# An antibody Fv against a helical face of MazG

The binder covered one face of a helix near the target's C-terminus, a surface of acidic side chains and lysines interspersed with hydrophobic residues. The target was the NTP pyrophosphohydrolase MazG putative catalytic core domain-containing protein from Enterococcaceae, possibly a single domain of it.

Target sequence: MTQEEYLLVCLMEECSEISQAAAKALRFGLEDTHPERVDKTNELELLTEFYQLLTVMDMLQENGKIKKFSPTEIQEIKDKKKSKLIEYMSYSQDKGKLIE

Starting Fv: VH: EVQLQQSGPELVQPGASVKISCKTSGYTFILSLMHWVKQSHGKSLEWIGGIDADDDETSYKQSFKDKATLTVDKSSSTAYMELNSLTSEDSAVYYCATTNLRYWGQGTLVTVSA VL: DILLTQSPAILSVSPGERVSFSCRASQSVGDYLHWFQQRINGSPRLLIEYANELASGIPSRFSGSGSGTDFTLTINSVESEDIADYYCQQSYFLPGTFGSGTKLEIK

In silico complex, binder last:
């Protein structure tokens, strides 16, 4: 197994953990905790998993395994995604399926 | 640096068509949307429509659905807007702009002579 | 379509003065309200996005505030280069719409 392959496995694992953290936040709320760990909200866990994913991505880019986008390219990606999400949110609100 | 270079001014007869180009550089073309905006006499700005450079998906303001056609050429990183059946009401400056209207072309003046 | 009402139509101020531009939406657009500057013979230029976020390369004398239906663009200390038309634009509802603009004049 190469370093690249190992980091890609780590990336898949972090994506799964983010999905799990988001599901717990939806089911139980962002402020909810396990009874034995009142200092660890679902919000804290979600943020932690997200930045662990970013760490794996950073390592892939630092090792030259994956392209690093310029700040301008990153901005265009974020702008396009946000524009499409807003369009969907606005449409869903008009249909009465999303509240503010 | 991001640049949007539009084609030059057009002087046309009523009933004609015009195709305006918007050539881009300084970013990866397929990562953005391209919007088109009309500015008529009195300095009003009006959104015409937009196109996703990646999959050619278009959206139009209802009043422009039969007036404007948006296309892209990925190989040249160029967006196009064709305006058909021109009337004096179509005389305006037309702009291309990227997603969130972050970067703008210099504008293309279209004059429809009576 | 969302109507954006800008007032006043013309602002005339002296250099160094503080000036504010008003934009009112016909219904709530949250914070999806943006401000543009257009100098004579120029293209629009993004100043403020999402009500209060300064766009890259814009001088800090510009700021934005408000949410929902009432929004304000402020120039803390007007400079001669700020002579322009100013537009608000909302991006929450399709079609995106612009205000009618406010012209800034320097005495």
């Amino acid at each position: 197994m190469t370093q690249e392959e190992y980091l890609l496995v780590c990336l898949m694992e972090e994506c799964s953990e983010i999905s799990q953290a988001a599901a717990k936040a939806l089911r139980f709320g962002l402020e909810d905790t396990h009874p034995e760990r009142v200092d660890k909200t679902n919000e804290l866990e979600l943020l932690t998993e997200f930045y662990q994913l970013l760490t794996v991505m950073d390592m892939l880019q630092e090792n030259g395994k994956i392209k690093k986008f310029s700040p301008t390219e990153i901005q265009e990606i974020k702008d396009k995604k946000k524009s499409k999400l807003i369009e969907y949110m606005s449409y869903s609100q008009d249909k009465g399926k999303l509240i503010e | 640096e991001v640049q949007l270079q539009q084609s030059g001014p057009e002087l046309v007869q009523p009933g004609a068509s015009v195709k305006i180009s918007c050539k881009t550089s300084g970013y990866t073309f397929i990562l953005s949307l391209m919007h088109w905006v009309k500015q008529s006499h009195g300095k009003s700005l009006e959104w015409i429509g937009g196109i996703d450079a990646d999959d050619d998906e278009t959206s139009y303001k209802q009043s422009f659905k039969d007036k404007a056609t948006l296309t892209v050429d990925k190989s040249s990183s160029t967006a196009y807007m064709e305006l058909n059946s021109l009337t004096s009401e179509d005389s305006a400056v037309y702009y291309c702009a990227t997603t969130n209207l972050r970067y703008w072309g210099q504008g293309t003046l279209v004059t429809v002579s009576a | 379509d969302i109507l954006l009402t800008q007032s006043p139509a013309i602002l005339s101020v002296s250099p160094g003065e503080r000036v504010s531009f008003s934009c009112r939406a016909s219904q709530s657009v949250g914070d999806y309200l943006h401000w543009f500057q257009q100098r004579i013979n120029g293209s629009p230029r993004l100043l403020i996005e999402y009500a209060n976020e300064l766009a890259s390369g814009i001088p800090s004398r510009f700021s934005g505030s408000g949410s929902g239906t009432d929004f304000t663009l402020t120039i803390n200390s007007v400079e001669s280069e700020d002579i322009a038309d100013y537009y608000c634009q909302q991006s929450y509802f399709l079609p995106g719409t612009f205000g009618s603009g406010t012209k800034l004049e320097i005495k």

Every structure and outcome here reflected a computational prediction of the interface, and none was measured at the bench. H: and L: mark the binder's heavy and light chains, and residues without a prefix belong to the target. Numbering is sequential along each chain and follows no antibody scheme. Each candidate was made from the current lead, initially the starting Fv.

## CDR-L3 and CDR-H3 along the helix

Candidate 1 substituted Y to E at position L:92 and L to K at position L:94. The tyrosine had packed against I86, S90 and Q93, hydrogen-bonding to the latter two, while the leucine grazed E87. In simulations of the complex, this candidate was predicted to bind less favorably than the current lead. L:K94 formed a salt bridge with E87, but L:E92 scarcely reached the tyrosine's partners, a loss that probably outweighed the new charge pair.

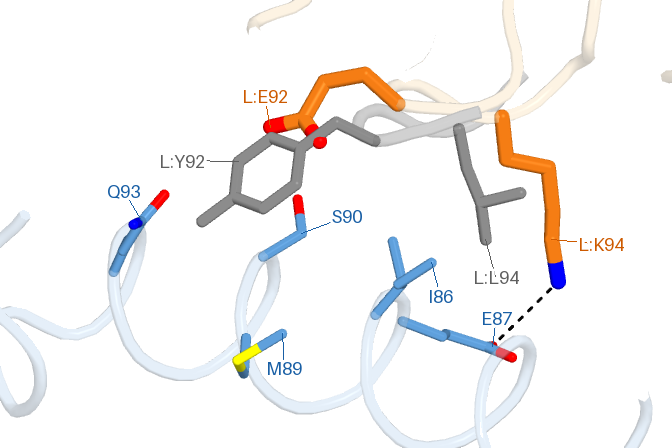
Y to E at L:92 and L to K at L:94 near I86, E87, S90 and Q93, with old side chains gray, new ones orange and target residues blue. Here and below, any dashes link polar atoms that lie close in one sampled model; the discussion ignores those that don't recur across predictions.

Candidate 2 combined Y to H at position H:103, which had brushed T72 and E76, with Y to F at position L:92, against I86, S90 and Q93. By the model's reckoning, it was about as good a binder as the current lead, which was kept. H:H103 made no lasting contact. L:F92 retained the packing and the backbone bond to S90, suggesting that the lost hydrogen bond to Q93 was dispensable.

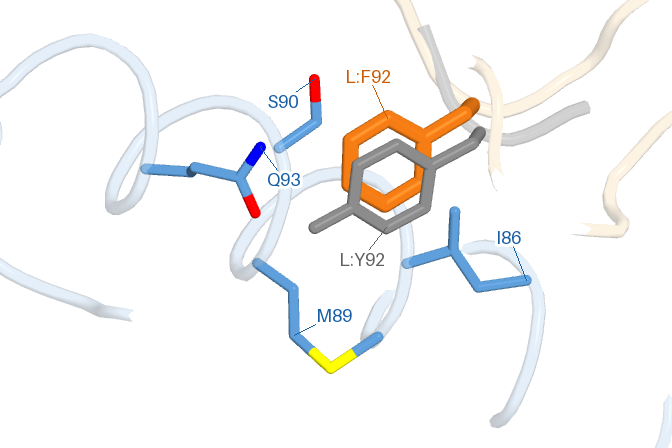
Y to F at L:92, beside I86, M89, S90 and Q93.

Candidate 3 changed R to G at position H:102, which had lain against Q75 and paired with D79, and Y to W at position L:92, over I86, S90 and Q93. It was predicted to bind about as tightly as the current lead and was not adopted. H:G102 lost touch with the target, while L:W92 covered I86, M89 and S90. Either the arginine contributed little or the larger ring compensated.

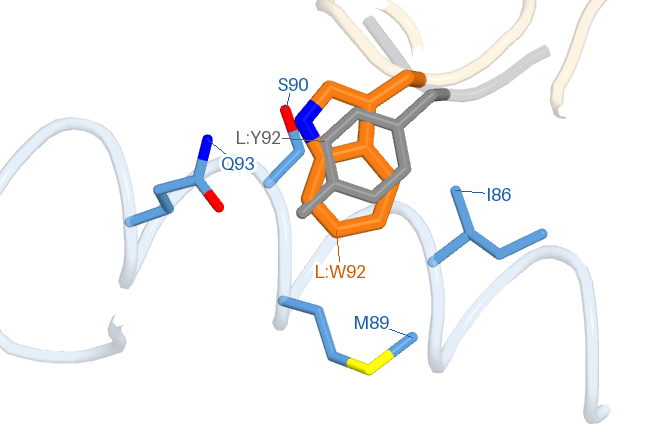
Y to W at L:92, beside I86, M89, S90 and Q93.

## CDR-H1 and the light-chain loops

Candidate 4 substituted S to P at position H:32 and S to V at position L:91. The first serine had only skimmed E76 and K80, the second I86. Under these substitutions, predicted binding was far better, and this became the current lead. H:P32 packed against E76, and H:V2 and H:Y27 settled onto T72, although H:I30 lost its backbone bond to K80. L:V91 remained marginal at I86. Proline may have favored a better-fitting CDR-H1 shape, but neither substitution was tested alone.

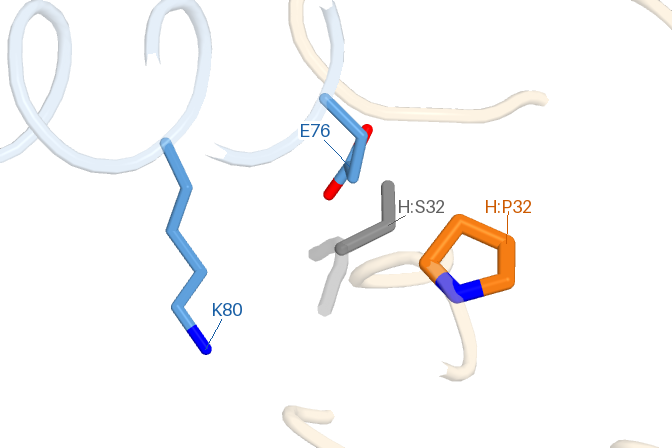
S to P at H:32, with E76 and K80.

Candidate 5 carried G to M at position H:26, which had grazed T72, and P to E at position H:32, which had rested on E76. In simulations, its computed binding was far less favorable than the current lead's. The pose shifted, both new side chains met E76, and H:V2 and H:Y27 left T72. Repulsion between H:E32 and E76 plausibly added to the cost of losing proline.

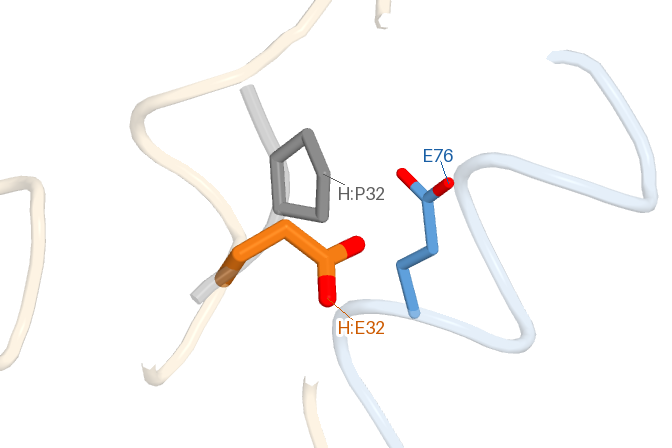
P to E at H:32, next to E76.

Candidate 6 changed F to L at position H:29 and Y to H at position L:50. The phenylalanine had nestled against K67, F69 and E73, and the tyrosine against K82 and I86. The model rated it a far weaker binder than the current lead. It could not be placed reliably, so reduced packing by the smaller side chains remained a guess.

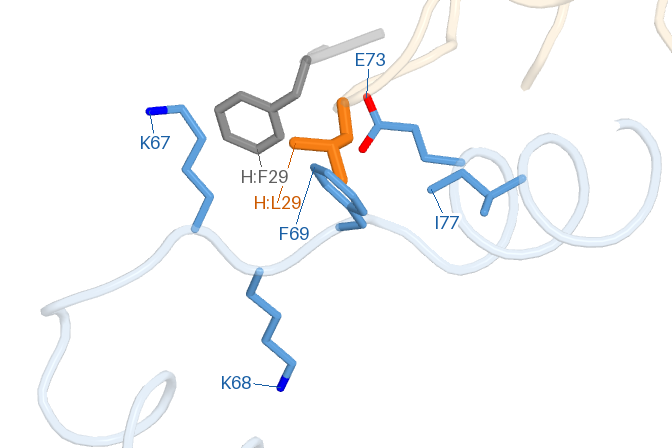
F to L at H:29, overlaid on the lead's pose near K67, F69 and E73.

Candidate 7 substituted V to Y at position L:91 and F to Y at position L:93, residues in light contact with I86 and S90 respectively. It was predicted to bind more loosely than the current lead. Neither tyrosine gained a firm contact, while H:Y27 lost T72 and H:F29 lost K67 and F69. Extra bulk in CDR-L3 may have altered how the whole Fv sat.

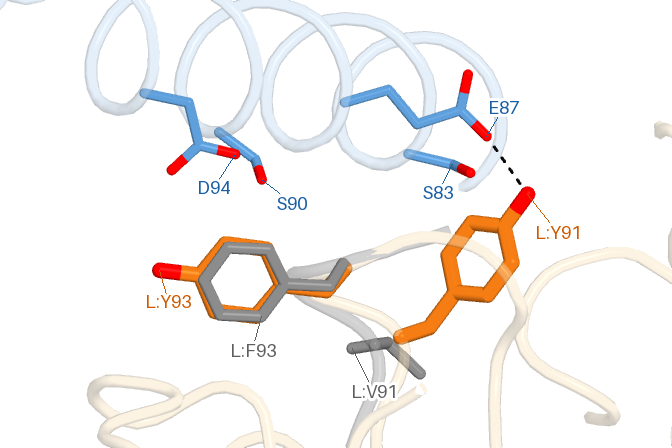
V to Y at L:91 and F to Y at L:93, with S83, E87, S90 and D94.

Candidate 8 paired T to D at position H:28, whose backbone had bonded to E73, with Y to R at position L:50, which had covered K82 and I86. With these substitutions, computed binding was far worse than the current lead's. No dependable pose emerged. An acid near E73 and a base near K82 could each have been repelled.

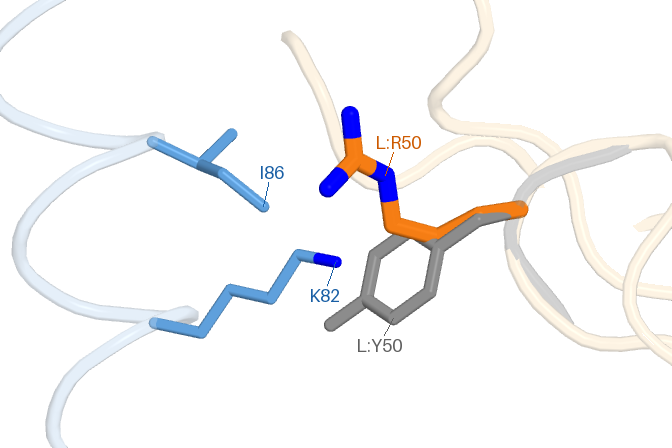
Y to R at L:50, overlaid on the lead's pose beside K82 and I86.

Candidate 9 reverted P to S at position H:32 and changed Y to D at position L:32, replacing residues that had packed against E76 and I86 respectively. The simulated complex was less favorable than the current lead's. L:D32 still reached I86, but H:S32 only skimmed E76, and CDR-H1 returned toward its starting contacts. That fitted a shaping role for proline, though a charge beside I86 may also have hurt.

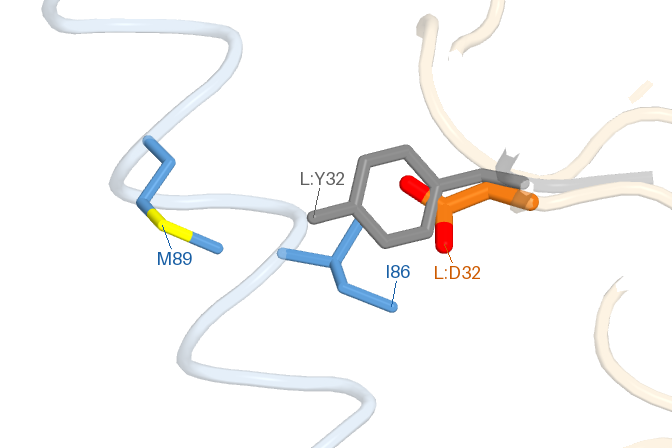
Y to D at L:32, with I86 and M89.

Candidate 10 substituted F to S at position H:29, against K67, F69 and E73, and Y to S at position L:32, against I86. By the model's estimate, it was a much weaker binder than the current lead. H:S29 kept F69 and its backbone bond to E73 but lost the other packing, and L:S32 hardly reached I86. Serine was probably too small at one or both sites.

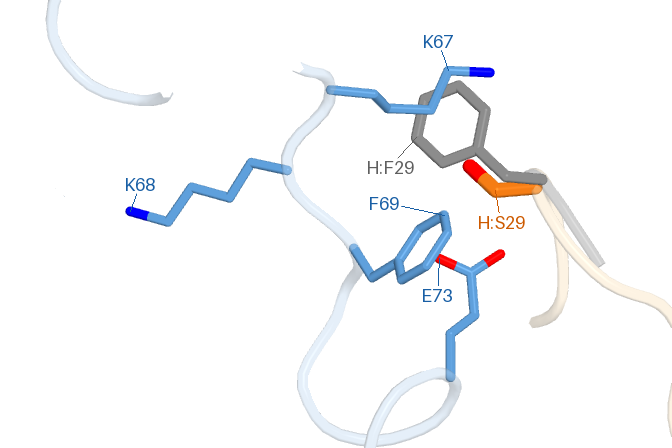
F to S at H:29, among K67, K68, F69 and E73.

Candidate 11 changed G to H at position H:26, at the edge of T72, and Y to H at position H:27, which had lain across T72 and E73. It was predicted to hold the target far more loosely than the current lead. Its placement was too uncertain to read contacts. The loop may have depended on glycine's flexibility, tyrosine's packing or both.

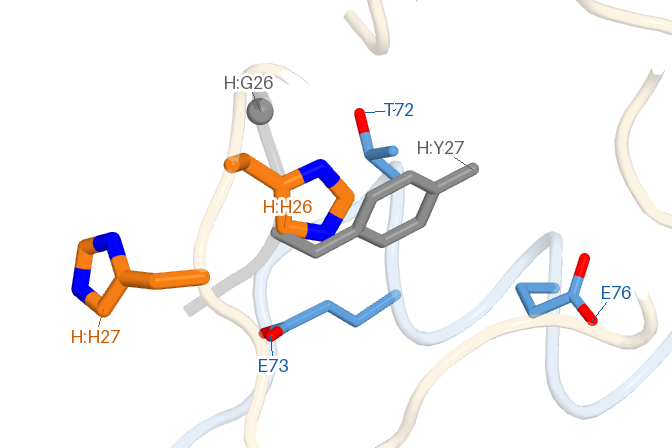
G to H at H:26 and Y to H at H:27, overlaid on the lead's pose near T72, E73 and E76.

## CDR-H2, CDR-H1 and the light-chain flank

Candidate 12 substituted D to G at position H:54, a salt-bridge partner of K80, and Y to S at position L:92, which had spanned I86, M89, S90 and Q93. Under this pair, modelled binding was far worse than the current lead's. H:G54 made no stable contact, and H:D52 lost its bridge to K84. L:S92 only hydrogen-bonded to S90. Giving up charge pairs and packing together was the likely cost.

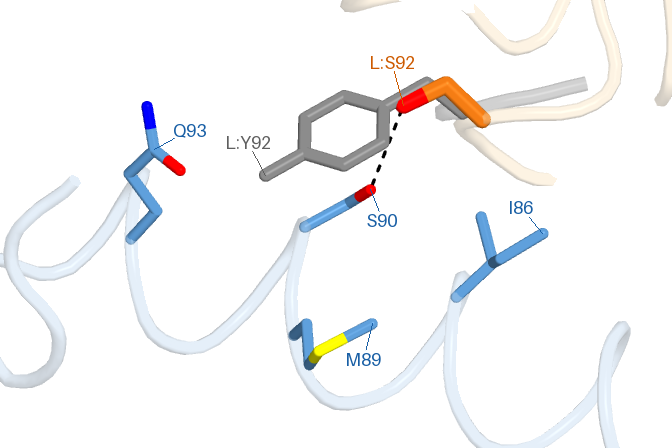
Y to S at L:92, beside I86, M89, S90 and Q93.

Candidate 13 combined D to Q at position H:54, previously paired with K80, and Y to R at position L:50, previously against K82 and I86. In simulations, it was predicted to bind much less favorably than the current lead. Without a trustworthy pose, the explanation was tentative: both substitutions made the binder more positive opposite target lysines.

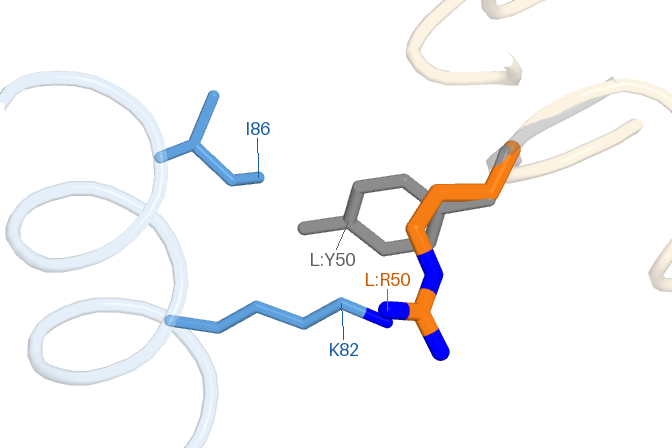
Y to R at L:50, laid onto the lead's pose with K82 and I86.

Candidate 14 changed Y to P at position H:27, which had covered T72 and E73, and P to K at position H:32, which had pressed on E76. The model judged it a far weaker binder than the current lead and settled on no clear arrangement. Lysine might have complemented E76, but relocating the proline may have distorted CDR-H1.

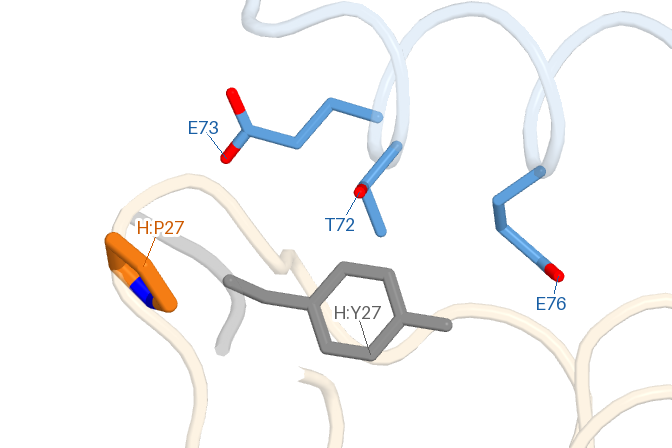
Y to P at H:27, overlaid on the lead's pose near T72, E73 and E76.

Candidate 15 substituted L to V at position H:33, whose backbone had bonded to E76, and D to G at position H:52, which had bridged K80 and K84. It was expected to bind far more loosely than the current lead. Its contacts could not be assigned with confidence. Losing the acid was a plausible cause, though branched valine could also have strained the backbone.

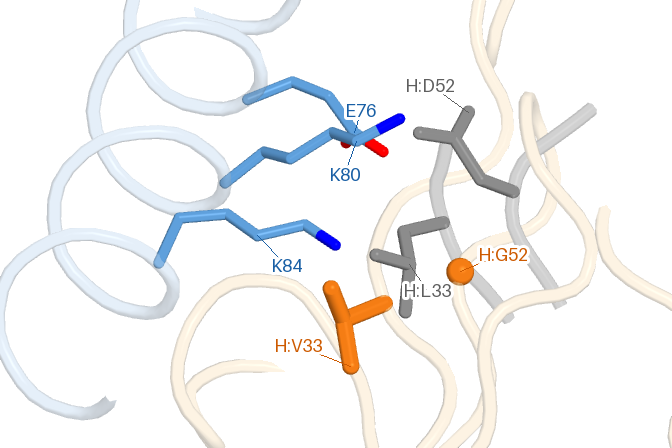
L to V at H:33 and D to G at H:52, with E76, K80 and K84.

Candidate 16 changed T to N at position H:28, backbone-bonded to E73, and reverted V to S at position L:91, which had brushed I86. With these substitutions, predicted binding was far worse than the current lead's. H:N28 lost the bond, H:I30 came off E73 and E76, and L:Y50 came off I86. L:S91 still brushed I86, so any effect there was probably indirect, perhaps through support of neighboring residues.

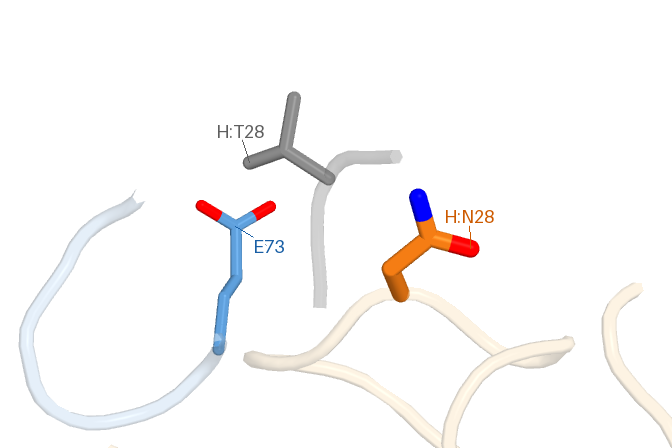
T to N at H:28 beside E73, with the lead laid onto the candidate's pose.

## The light chain around I86

Candidate 17 substituted Y to L at position L:32 and Y to H at position L:50. Both tyrosines had packed against I86, the second also against K82. In the simulated complex, its predicted binding was less favorable than the current lead's. L:L32 kept I86, while L:H50 gained a hydrogen bond to K82 but left I86. L:Y92 also lost packing on I86, M89 and S90, which the new bond apparently did not repay.

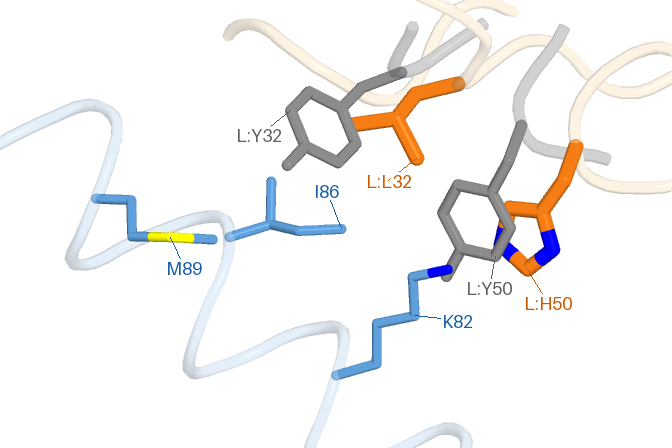
Y to L at L:32 and Y to H at L:50, with K82, I86 and M89.

Candidate 18 changed Y to K at position L:92 and G to K at position L:96. The tyrosine had spanned I86, M89, S90 and Q93, whereas the glycine had no persistent contact. By the model's reckoning, it was a stronger binder than the current lead, which it replaced. L:K92 kept the backbone bond to S90 and formed a salt bridge with E100, while L:K96 formed one with E87. Together these pairs probably outweighed the lost ring packing.

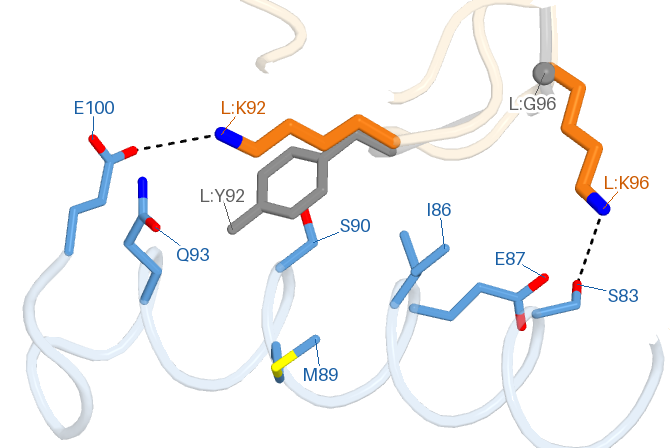
Y to K at L:92 and G to K at L:96, with I86, E87, S90 and E100.

## The whole interface

Candidate 18 was the best design, carrying S to P at H:32, S to V at L:91, Y to K at L:92 and G to K at L:96. Its predicted binding was far better than the starting Fv's, with moderate confidence in the modelled interface.

Final Fv: VH: EVQLQQSGPELVQPGASVKISCKTSGYTFILPLMHWVKQSHGKSLEWIGGIDADDDETSYKQSFKDKATLTVDKSSSTAYMELNSLTSEDSAVYYCATTNLRYWGQGTLVTVSA VL: DILLTQSPAILSVSPGERVSFSCRASQSVGDYLHWFQQRINGSPRLLIEYANELASGIPSRFSGSGSGTDFTLTINSVESEDIADYYCQQVKFLPKTFGSGTKLEIK

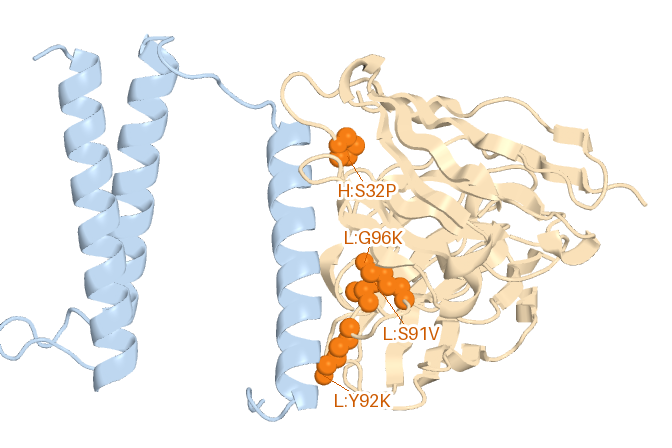
The final complex, with the target pale blue, the binder pale orange and side chains that differ from the start as orange spheres.

Near the start of the helix, the predictions favored a closely fitted CDR-H1: aromatic H:Y27 on T72, aromatic H:F29 on K67 and F69, the H:T28 backbone bonded to E73, and H:P32 against E76. Farther along, they favored tyrosines at L:32 and L:50 over I86, with valine nearby at L:91.

They also favored matching charge locally, with acids at H:52 and H:54 facing the K80 and K84 patch, and lysines at L:92 and L:96 facing E100 and E87. L:92 accommodated aromatic rings too, while candidates with glutamate or serine there fell behind.

The predictions disfavored like charges beside E73, E76 or K82, removal of the CDR-H2 acids, and replacement of the aromatics at H:27, H:29, L:32 and L:50. Because substitutions always came in pairs, each single-position preference remained an inference.